Scientist: The target is a DUF7793 domain-containing protein from Micrococcales: MSEHRTPTSDARGEITGEKFRIWLRPDGVVEIAWAPHVPSGLEDARAVITAMSELTGGRAAPLLVHTTDAGPQDRAARMEFIRRQEVVAAVALVVGNPLSRMMATFFINVSRPDVPIRLFEDEVAAVAWLRGHLV

The starting antibody Fv, numbered sequentially along each chain, is: VH: EVQLVESGGGLVQPGGSLKLSCAASGFTFSDYLMNWVRQAPGKGLEWVARILTKEAYYDTYYADSVKDRFTISRDDSKNTAYLQMNNLKTEDTAVYYCARDYEERVASIAYWGQGTLVTVSS VL: QTVVTQEPSLTVSPGGTVTLTCGSSTGAVTGGHNPNWVQQKPGQAPRGLIGSINTRFSGTPARFSGSLLGGKAALTLSGVQPEDEAEYYCLLRQGTLFVFGGGTKLTVL

Predicted starting complex, target first:
């Protein structure tokens, strides 16, 4: 039996999968919370993209990502996010420590996404910036 | 009533510089994103530049055709957006419109100014 | 590098229905491209009609509707009026860039 499960939606539009929770905030920002230290691959990237499209009705939205304690993301996952980057309007990476900052910086430099992307230490500042990219 | 009034257009030689202004009234200017869009004589619309709000760090984005030559800016205390144009070329000849973005709190362009003509010619 | 393609011209009779389309050189147009539609009458400044696929701005007549159709953005005018004779531009988001189509000249005869 496959270990991958289809994410489920609750009445408030929150979608829970095996490795993440993702939801549309009242302010129009999509927020994702990964399980700590869980590796993500191609099928995980596809599940997130599908969930985002369901939450937004197929429109782009700004994405808030918490990177503290984040697990590794393999090349196939990174390439899938780049291929489907039209589903995000902008990405804010919230970093909680020097290691997560270094890893987030490496991701940006290697992946070279075509959408606005910024690192933040302050979640409030991240959300404020993301609201300028509502689509 | 929402108003956007562009000014600063005129005749300039290739290689020259010009600064356009867009004076805004009738709305809370600091809440909105601003764009410059141009239209060459007899041609279609071309997006030029976009500037975000203070809360979004006044981030700016440019069309490839003007990147590194044009700078969009804003002064929220004066309700004014600007377009600094350097190293002008004949293909920059156009009517330049400023346009208010962020209609209904999403990126959408509904309101436009009347435009100001920039002519780049020897 | 994105090219946004629209029909160069279309003709419709008063009271008729016409659909303008907007395609992207990068592939199918989705909600992620945030299609906007802009109207420009001769000698006038442009005005926005529709944003975010299908959201009419204040003052846009109900006969204008937006949709995604066959991998393109579409603007449908139902019950066309003579004053709808104009040029119509679509605008698509591509990453940090915004790209206008070449425009459709709508003639009402």
């Amino acid at each position: 039996m496959s270990e991958h499960r289809t994410p489920t939606s609750d009445a408030r539009g929150e979608i829970t999968g095996e490795k993440f929770r993702i939801w549309l905030r009242p302010d129009g920002v999509v927020e994702i919370a990964w399980a700590p230290h869980v590796p993500s691959g191609l099928e995980d990237a596809r599940a997130v993209i599908t969930a985002m499209s369901e939450l937004t009705g197929g429109r782009a939205a700004p994405l808030l990502v918490h990177t503290t304690d984040a697990g590794p993301q393999d090349r196939a996952a990174r390439m899938e996010f780049i291929r489907r980057q039209e589903v995000v309007a902008a990405v804010a990476l919230v970093v909680g420590n020097p290691l997560s900052r270094m890893m987030a910086t490496f991701f940006i430099n290697v992946s070279r996404p075509d959408v606005p992307i910024r690192l933040f230490e302050d979640e409030v500042a991240a959300v404020a910036w993301l609201r300028g990219h509502l689509v | 009533e929402v108003q956007l009034v562009e000014s600063g257009g005129g005749l300039v030689q290739p290689g020259g510089s010009l600064k356009l202004s867009c004076a805004a009234s009738g709305f809370t200017f600091s809440d909105y994103l601003m764009n410059w869009v141009r239209q060459a004589p007899g041609k279609g619309l071309e997006w030029v530049a976009r500037i975000l709000t203070k809360e979004a760090y006044y981030d700016t984005y440019y069309a490839d055709s003007v990147k590194d030559r044009f700078t969009i800016s804003r002064d929220d205390s004066k309700n004014t957006a600007y377009l600094q144009m350097n190293n002008l070329k004949t293909e920059d000849t156009a009517v330049y419109y400023c346009a208010r973005d962020y209609e209904e709190r999403v990126a959408s362009i509904a309101y436009w100014g009347q435009g100001t003509l920039v002519t780049v010619s020897s | 590098q994105t090219v946004v393609t629209q029909e160069p011209s279309l003709t419709v009779s008063p009271g008729g229905t016409v659909t303008l389309t907007c395609g992207s050189s990068t592939g199918a147009v989705t909600g992620g491209h945030n299609p906007n539609w802009v109207q420009q009458k001769p000698g006038q400044a442009p005005r926005g009609l529709i944003g975010s696929i299908n959201t009419r701005f204040s003052g846009t007549p109900a006969r204008f509707s937006g949709s995604l159709l066959g991998g393109k953005a579409a603007l449908t005018l139902s019950g066309v009026q003579p004053e709808d004779e104009a040029e119509y531009y679509c605008l698509l988001r591509q990453g940090t860039l915004f790209v206008f189509g070449g425009g459709t000249k709508l003639t009402v005869l």

Colleague: Every structure and binding outcome here comes from computation rather than experiment.

Scientist: What does light Gly31 to Gln do to complex formation?

Colleague: It is predicted to be strongly disfavoured. This CDR-L1 glycine makes a backbone hydrogen bond with target Gly58, and the mutant has no reliable pose. The loop may lack room for a side chain, or need glycine's flexibility.

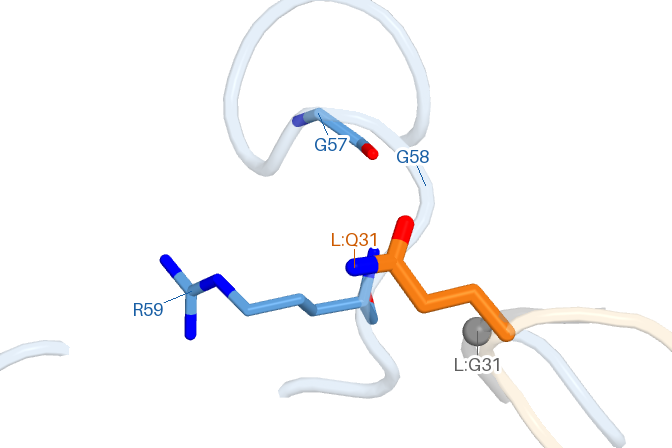
Light Gly31 to Gln near target Gly58 and Arg59, with the old side chain gray, the new orange and target residues blue. These views use one predicted model apiece and draw its polar contacts as dashes; the discussion ignores those that don't recur across predictions.

Scientist: Assume heavy Val106 to Arg with light Gly31 to Leu. Does binding drop?

Colleague: Yes, it's predicted to drop sharply. Heavy Val106 rests against target Leu134 and Val135, but the mutant cannot be placed confidently. Losing the light glycine could explain that alone, so the arginine's effect is unclear.

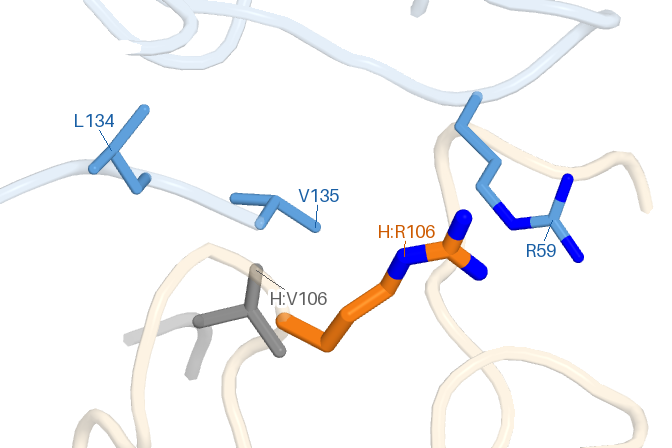
Heavy Val106 to Arg, overlaid on the earlier pose, near target Arg59, Leu134 and Val135.

Scientist: How does heavy Leu33 to Arg affect affinity?

Colleague: Predicted affinity increases greatly, making this the best design so far. The CDR-H1 leucine only grazes target Gly132, whereas arginine hydrogen-bonds to the backbone of target Gly132 and Leu134. Its long reach and hydrogen-bond donors probably suit exposed carbonyls. CDR-H3 contacts shift too: heavy Arg105 gains target Asp27 and Leu134, while heavy Tyr102 and Ala107 lose their hydrogen bonds.

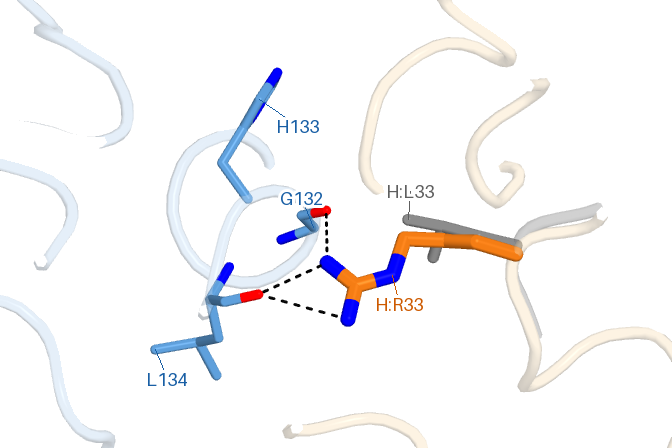
Heavy Leu33 to Arg beside target Gly132, His133 and Leu134.

Scientist: Would heavy Tyr57 to Met, heavy Ile109 to Leu and light Leu97 to Lys improve on that?

Colleague: Yes, a predicted improvement, and all three carry forward. Like the tyrosine, methionine lies against target Arg118, Phe120 and Trp129, where its flexibility may give a better fit. The other two positions make no lasting target contact, but the credit cannot be divided.

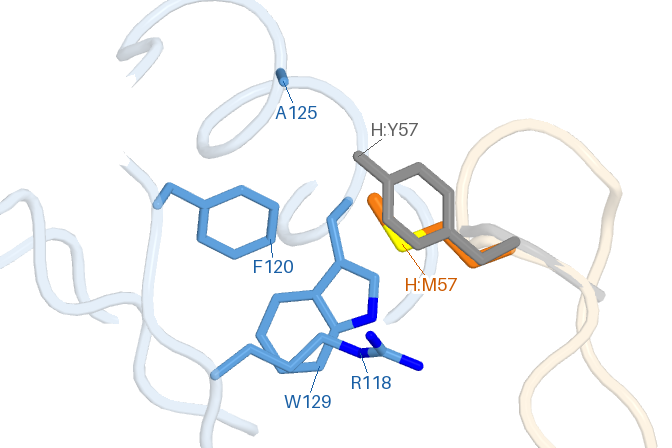
Heavy Tyr57 to Met beside target Arg118, Phe120 and Trp129.

Scientist: How does complex formation respond to heavy Ala56 to Leu?

Colleague: It is predicted to be strongly disfavoured. This CDR-H2 alanine sits against target Gly132, and leucine yields no convincing pose, suggesting the space is too tight.

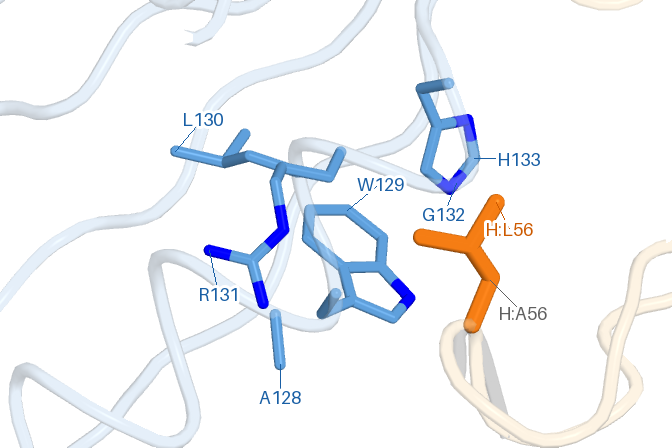
Heavy Ala56 to Leu, overlaid on the earlier pose, near target Trp129 and Gly132.

Scientist: Suppose light His33 to Asn and light Gly95 to Pro. Does binding fall?

Colleague: No, it's predicted to stay about level, and neither is kept. Asparagine gives up the histidine's contact with target Glu86. Proline meets target Asp114 and Val115 more fully than glycine, but light Thr96 loses its hold on them. Gains and losses may cancel.

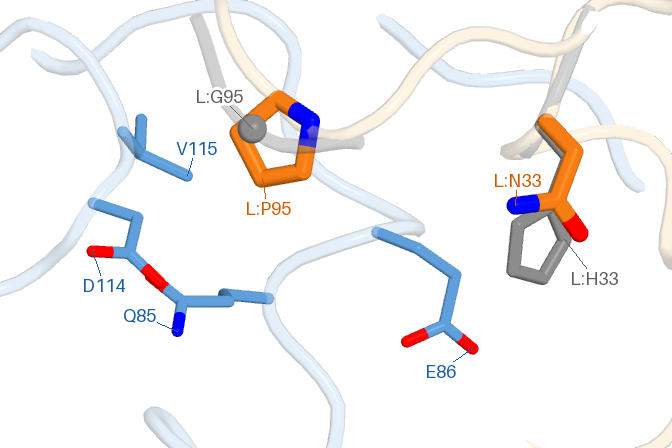
Light Gly95 to Pro and His33 to Asn near target Glu86, Asp114 and Val115.

Scientist: What happens to affinity with heavy Arg33 to Asp and light Gly31 to Leu?

Colleague: Predicted affinity decreases steeply. Both original residues hydrogen-bond to the target's backbone, and no dependable pose remains. Aspartate cannot replace arginine as a donor, though either change might be responsible.

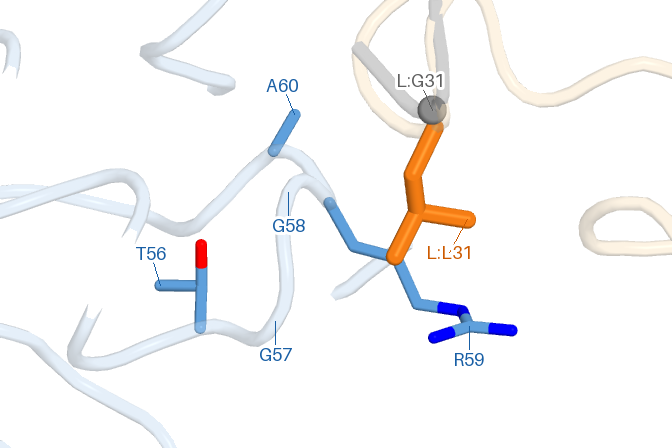
Light Gly31 to Leu, overlaid on the earlier pose, near target Gly57, Gly58 and Arg59.

Scientist: Would heavy Leu52 to Thr, Asp59 to Glu and Arg105 to Gln beat the best design so far?

Colleague: No, a predicted setback. Threonine keeps little of leucine's contact with target His133. Glutamate preserves the bonds to target Arg118 and Trp129, adding one to His133, and glutamine still touches target Leu134. Elsewhere, heavy Glu55 loses its salt bridge to target Arg131, and CDR-L2 loses contacts with target Arg59. These losses may outweigh the added bond.

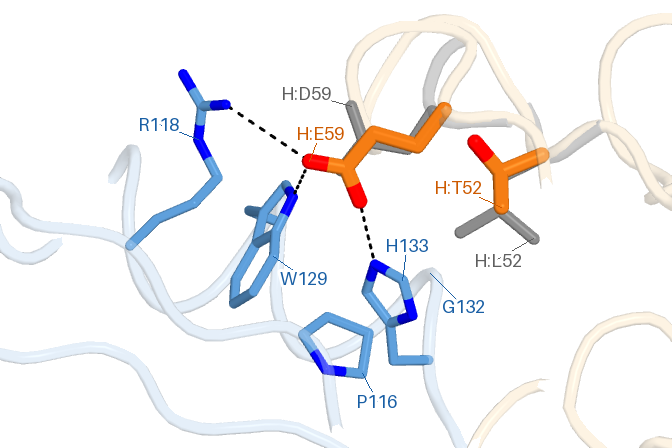
Heavy Asp59 to Glu and Leu52 to Thr near target Arg118, Trp129 and His133.

Scientist: What would heavy Arg33 to Gly mean for complex formation?

Colleague: It is predicted to be strongly disfavoured. The hydrogen bonds to target Gly132 and Leu134 vanish, and heavy Ala107 leaves target Val135. This lone change supports the importance of the arginine side chain.

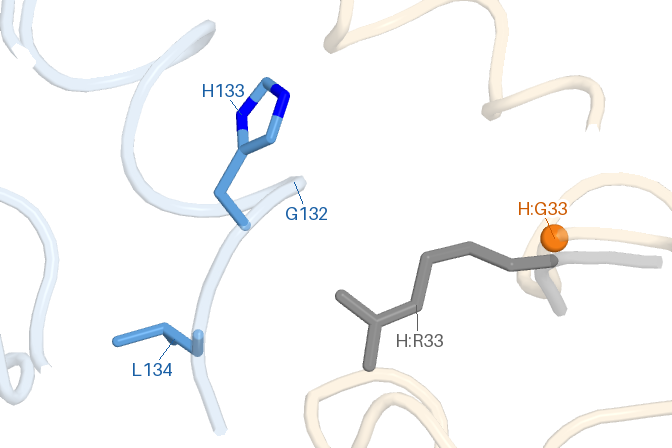
Heavy Arg33 to Gly beside target Gly132, His133 and Leu134.

Scientist: With heavy Ala56 to Ser, does binding drop?

Colleague: Yes, it's predicted to drop. Where alanine simply touches target Gly132, serine hydrogen-bonds to the backbone of target Trp129 and Gly132, so the contacts don't explain the loss. Perhaps burying a hydroxyl costs more than those bonds repay.

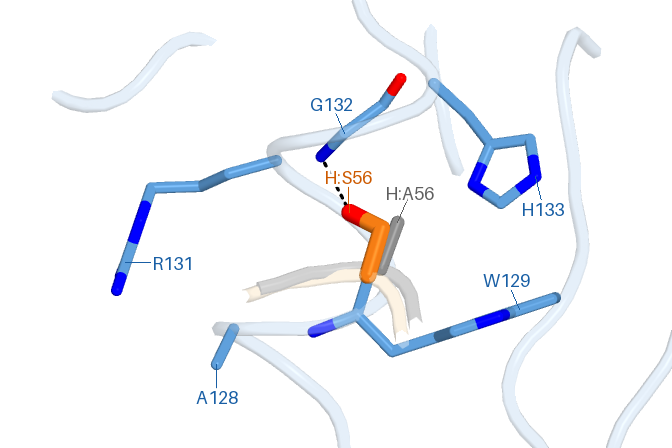
Heavy Ala56 to Ser beside target Trp129 and Gly132.

Scientist: How do light Gly32 to Thr and light Ile53 to Val affect affinity?

Colleague: Predicted affinity increases, and both join the best design so far. Threonine retains the backbone bond with target Gly58 and adds packing against target Arg59, Glu86 and Val87. Valine loses isoleucine's contact with target Arg59, and light Gly31 and Asn54 lose hydrogen bonds. The new packing plausibly outweighs this, though neither change is isolated.

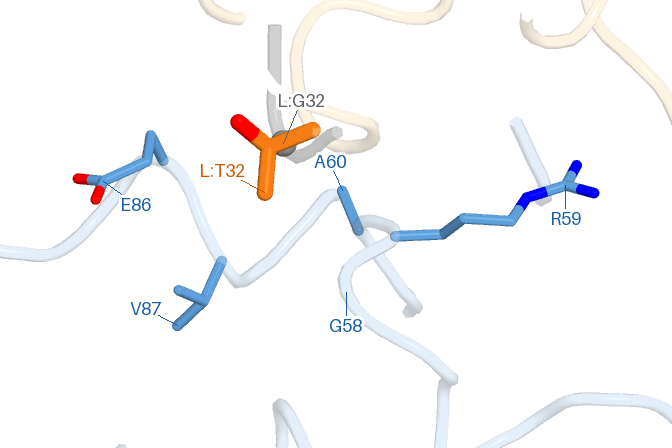
Light Gly32 to Thr among target Gly58, Arg59, Glu86 and Val87.

Scientist: Would adding heavy Asp59 to Ser and light Thr32 to Ser improve it?

Colleague: No, a large predicted setback. Heavy Ser59 still bonds to target Trp129 but lacks the charge for the salt bridge with target Arg118. Light Ser32, a methyl group smaller, keeps target Gly58 and Glu86 but loses Arg59 and Val87. Either loss could matter.

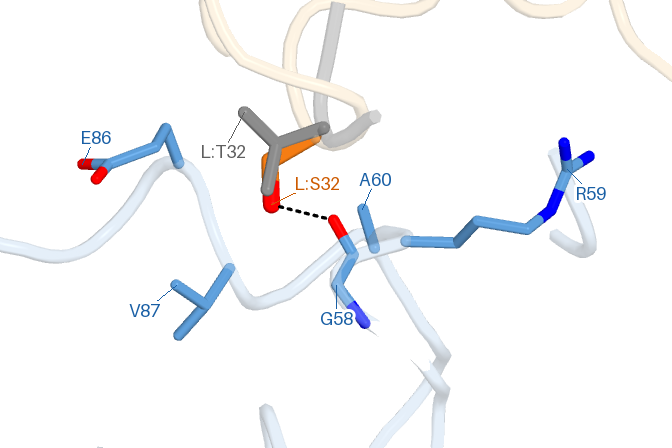
Light Thr32 to Ser among target Gly58, Arg59, Glu86 and Val87.

Scientist: How does complex formation fare with heavy Arg105 to Val and light Thr30 to Gln?

Colleague: It is predicted to be strongly disfavoured. Valine still meets target Leu134, and the light residue merely brushes target Arg84 and Glu86 instead of Gly58. The cost may be indirect: heavy Glu55 loses its salt bridge, and light Arg93 loses target Val135.

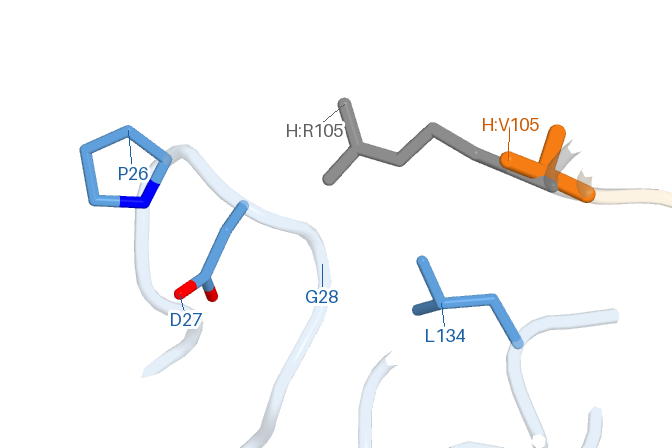
Heavy Arg105 to Val near target Asp27 and Leu134.

Scientist: Assume heavy Ala107 to Gly and light Thr32 to Gly. Does binding fall?

Colleague: Yes, it's predicted to fall. The heavy position loses target Val135, the light one keeps only its backbone bond with target Gly58, and heavy Tyr61 loses its hydrogen bond to target His133. Less packing and looser loops may both contribute.

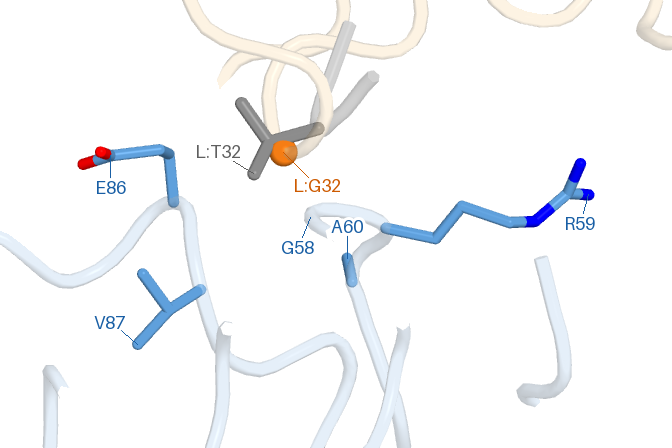
Light Thr32 to Gly among target Gly58, Arg59, Glu86 and Val87.

Scientist: What do heavy Arg33 to Asp, heavy Arg105 to Gln and light Val53 to Thr do to affinity?

Colleague: Predicted affinity decreases greatly, and no trustworthy pose emerges. Heavy Arg105 normally touches target Leu134, while light Val53 has no stable partner. Losing the hydrogen bonds of heavy Arg33 is the likeliest cause, given the glycine mutant there.

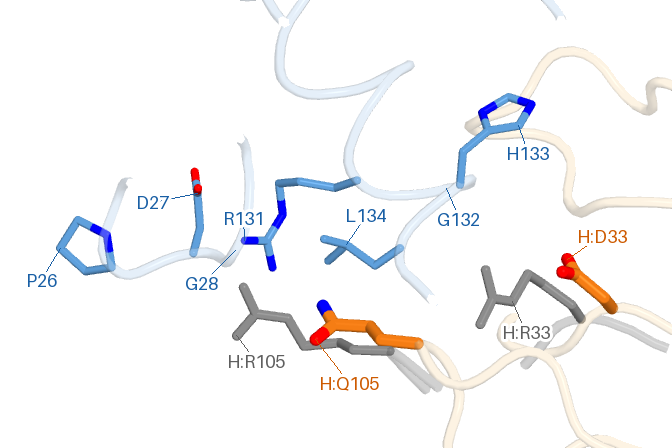
Heavy Arg105 to Gln and Arg33 to Asp near target Asp27, Gly132 and Leu134.

Scientist: Would switching to heavy Arg105 to Tyr with light Thr96 to Trp be an improvement?

Colleague: No, a large predicted setback. Tyrosine loses target Leu134. Tryptophan keeps threonine's contact with target Pro116 and also reaches Ala89, His133 and Val135. However, heavy Asp59 and Tyr61 lose their bonds to target Arg118, Trp129 and His133, so the bulky ring may be displacing that polar network.

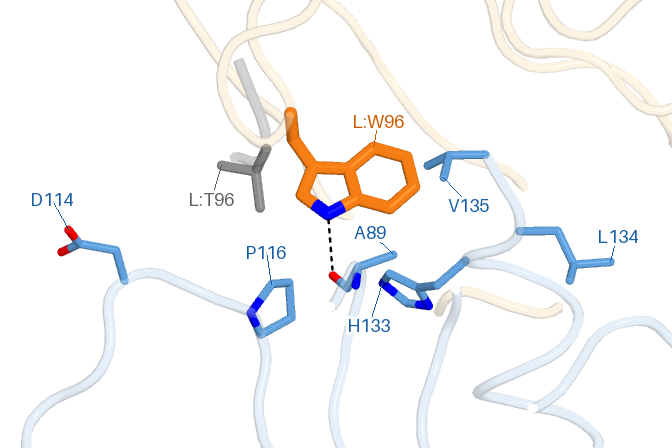
Light Thr96 to Trp among target Ala89, Pro116, His133 and Val135.

Scientist: What is expected for complex formation with heavy Arg105 to Leu, light Thr30 to Val and light Ser52 to Asn?

Colleague: It is predicted to be strongly disfavoured. Leucine keeps target Leu134, asparagine keeps the hydrogen bond to target Arg59, and valine loses only a glancing contact with target Gly58, which explains little. Packing lost elsewhere, against target His133 and Val135, may contribute.

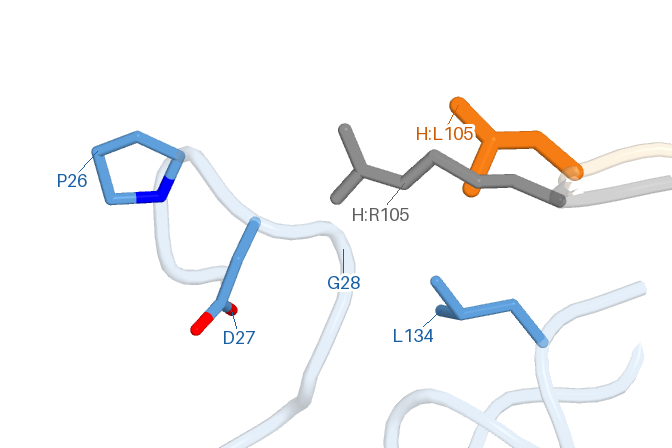
Heavy Arg105 to Leu near target Asp27 and Leu134.

Scientist: Which design is best overall?

Colleague: The one with heavy Leu33 to Arg, Tyr57 to Met and Ile109 to Leu, plus light Gly32 to Thr, Ile53 to Val and Leu97 to Lys. It is predicted to bind far better than the start, with a confidently modelled interface: VH: EVQLVESGGGLVQPGGSLKLSCAASGFTFSDYRMNWVRQAPGKGLEWVARILTKEAMYDTYYADSVKDRFTISRDDSKNTAYLQMNNLKTEDTAVYYCARDYEERVASLAYWGQGTLVTVSS VL: QTVVTQEPSLTVSPGGTVTLTCGSSTGAVTGTHNPNWVQQKPGQAPRGLIGSVNTRFSGTPARFSGSLLGGKAALTLSGVQPEDEAEYYCLLRQGTKFVFGGGTKLTVL

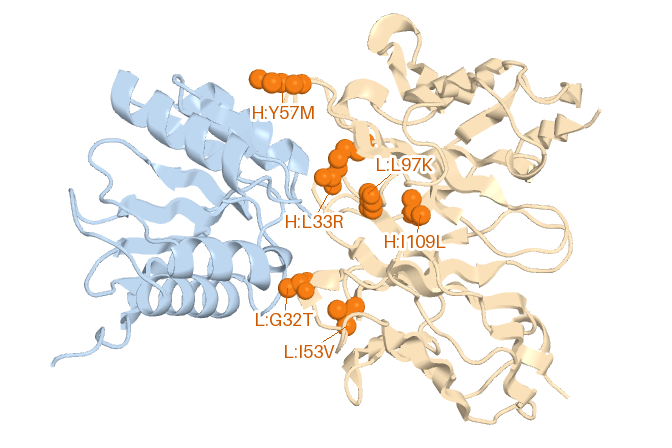
The final complex, with target pale blue, binder pale orange and side chains that differ from the start as orange spheres.

Scientist: So what does this target want from a binder?

Colleague: The predictions most clearly favour arginine at heavy 33, donating hydrogen bonds to the backbone of target Gly132 and Leu134. Single changes also support small, nonpolar alanine at heavy 56 and glycine at light 31.

Combined changes suggest an acid at heavy 59 for target Arg118, hydrophobic side chains at heavy 52 and 57 for target His133, Phe120 and Trp129, and threonine at light 32 for target Arg59, Glu86 and Val87. Every mutant replacing heavy Arg105 fares worse, though none changes it alone.

The predictions argue against bulk at heavy 56, light 31 and probably light 96, and against adding hydrogen bonds at the expense of close packing or existing salt bridges.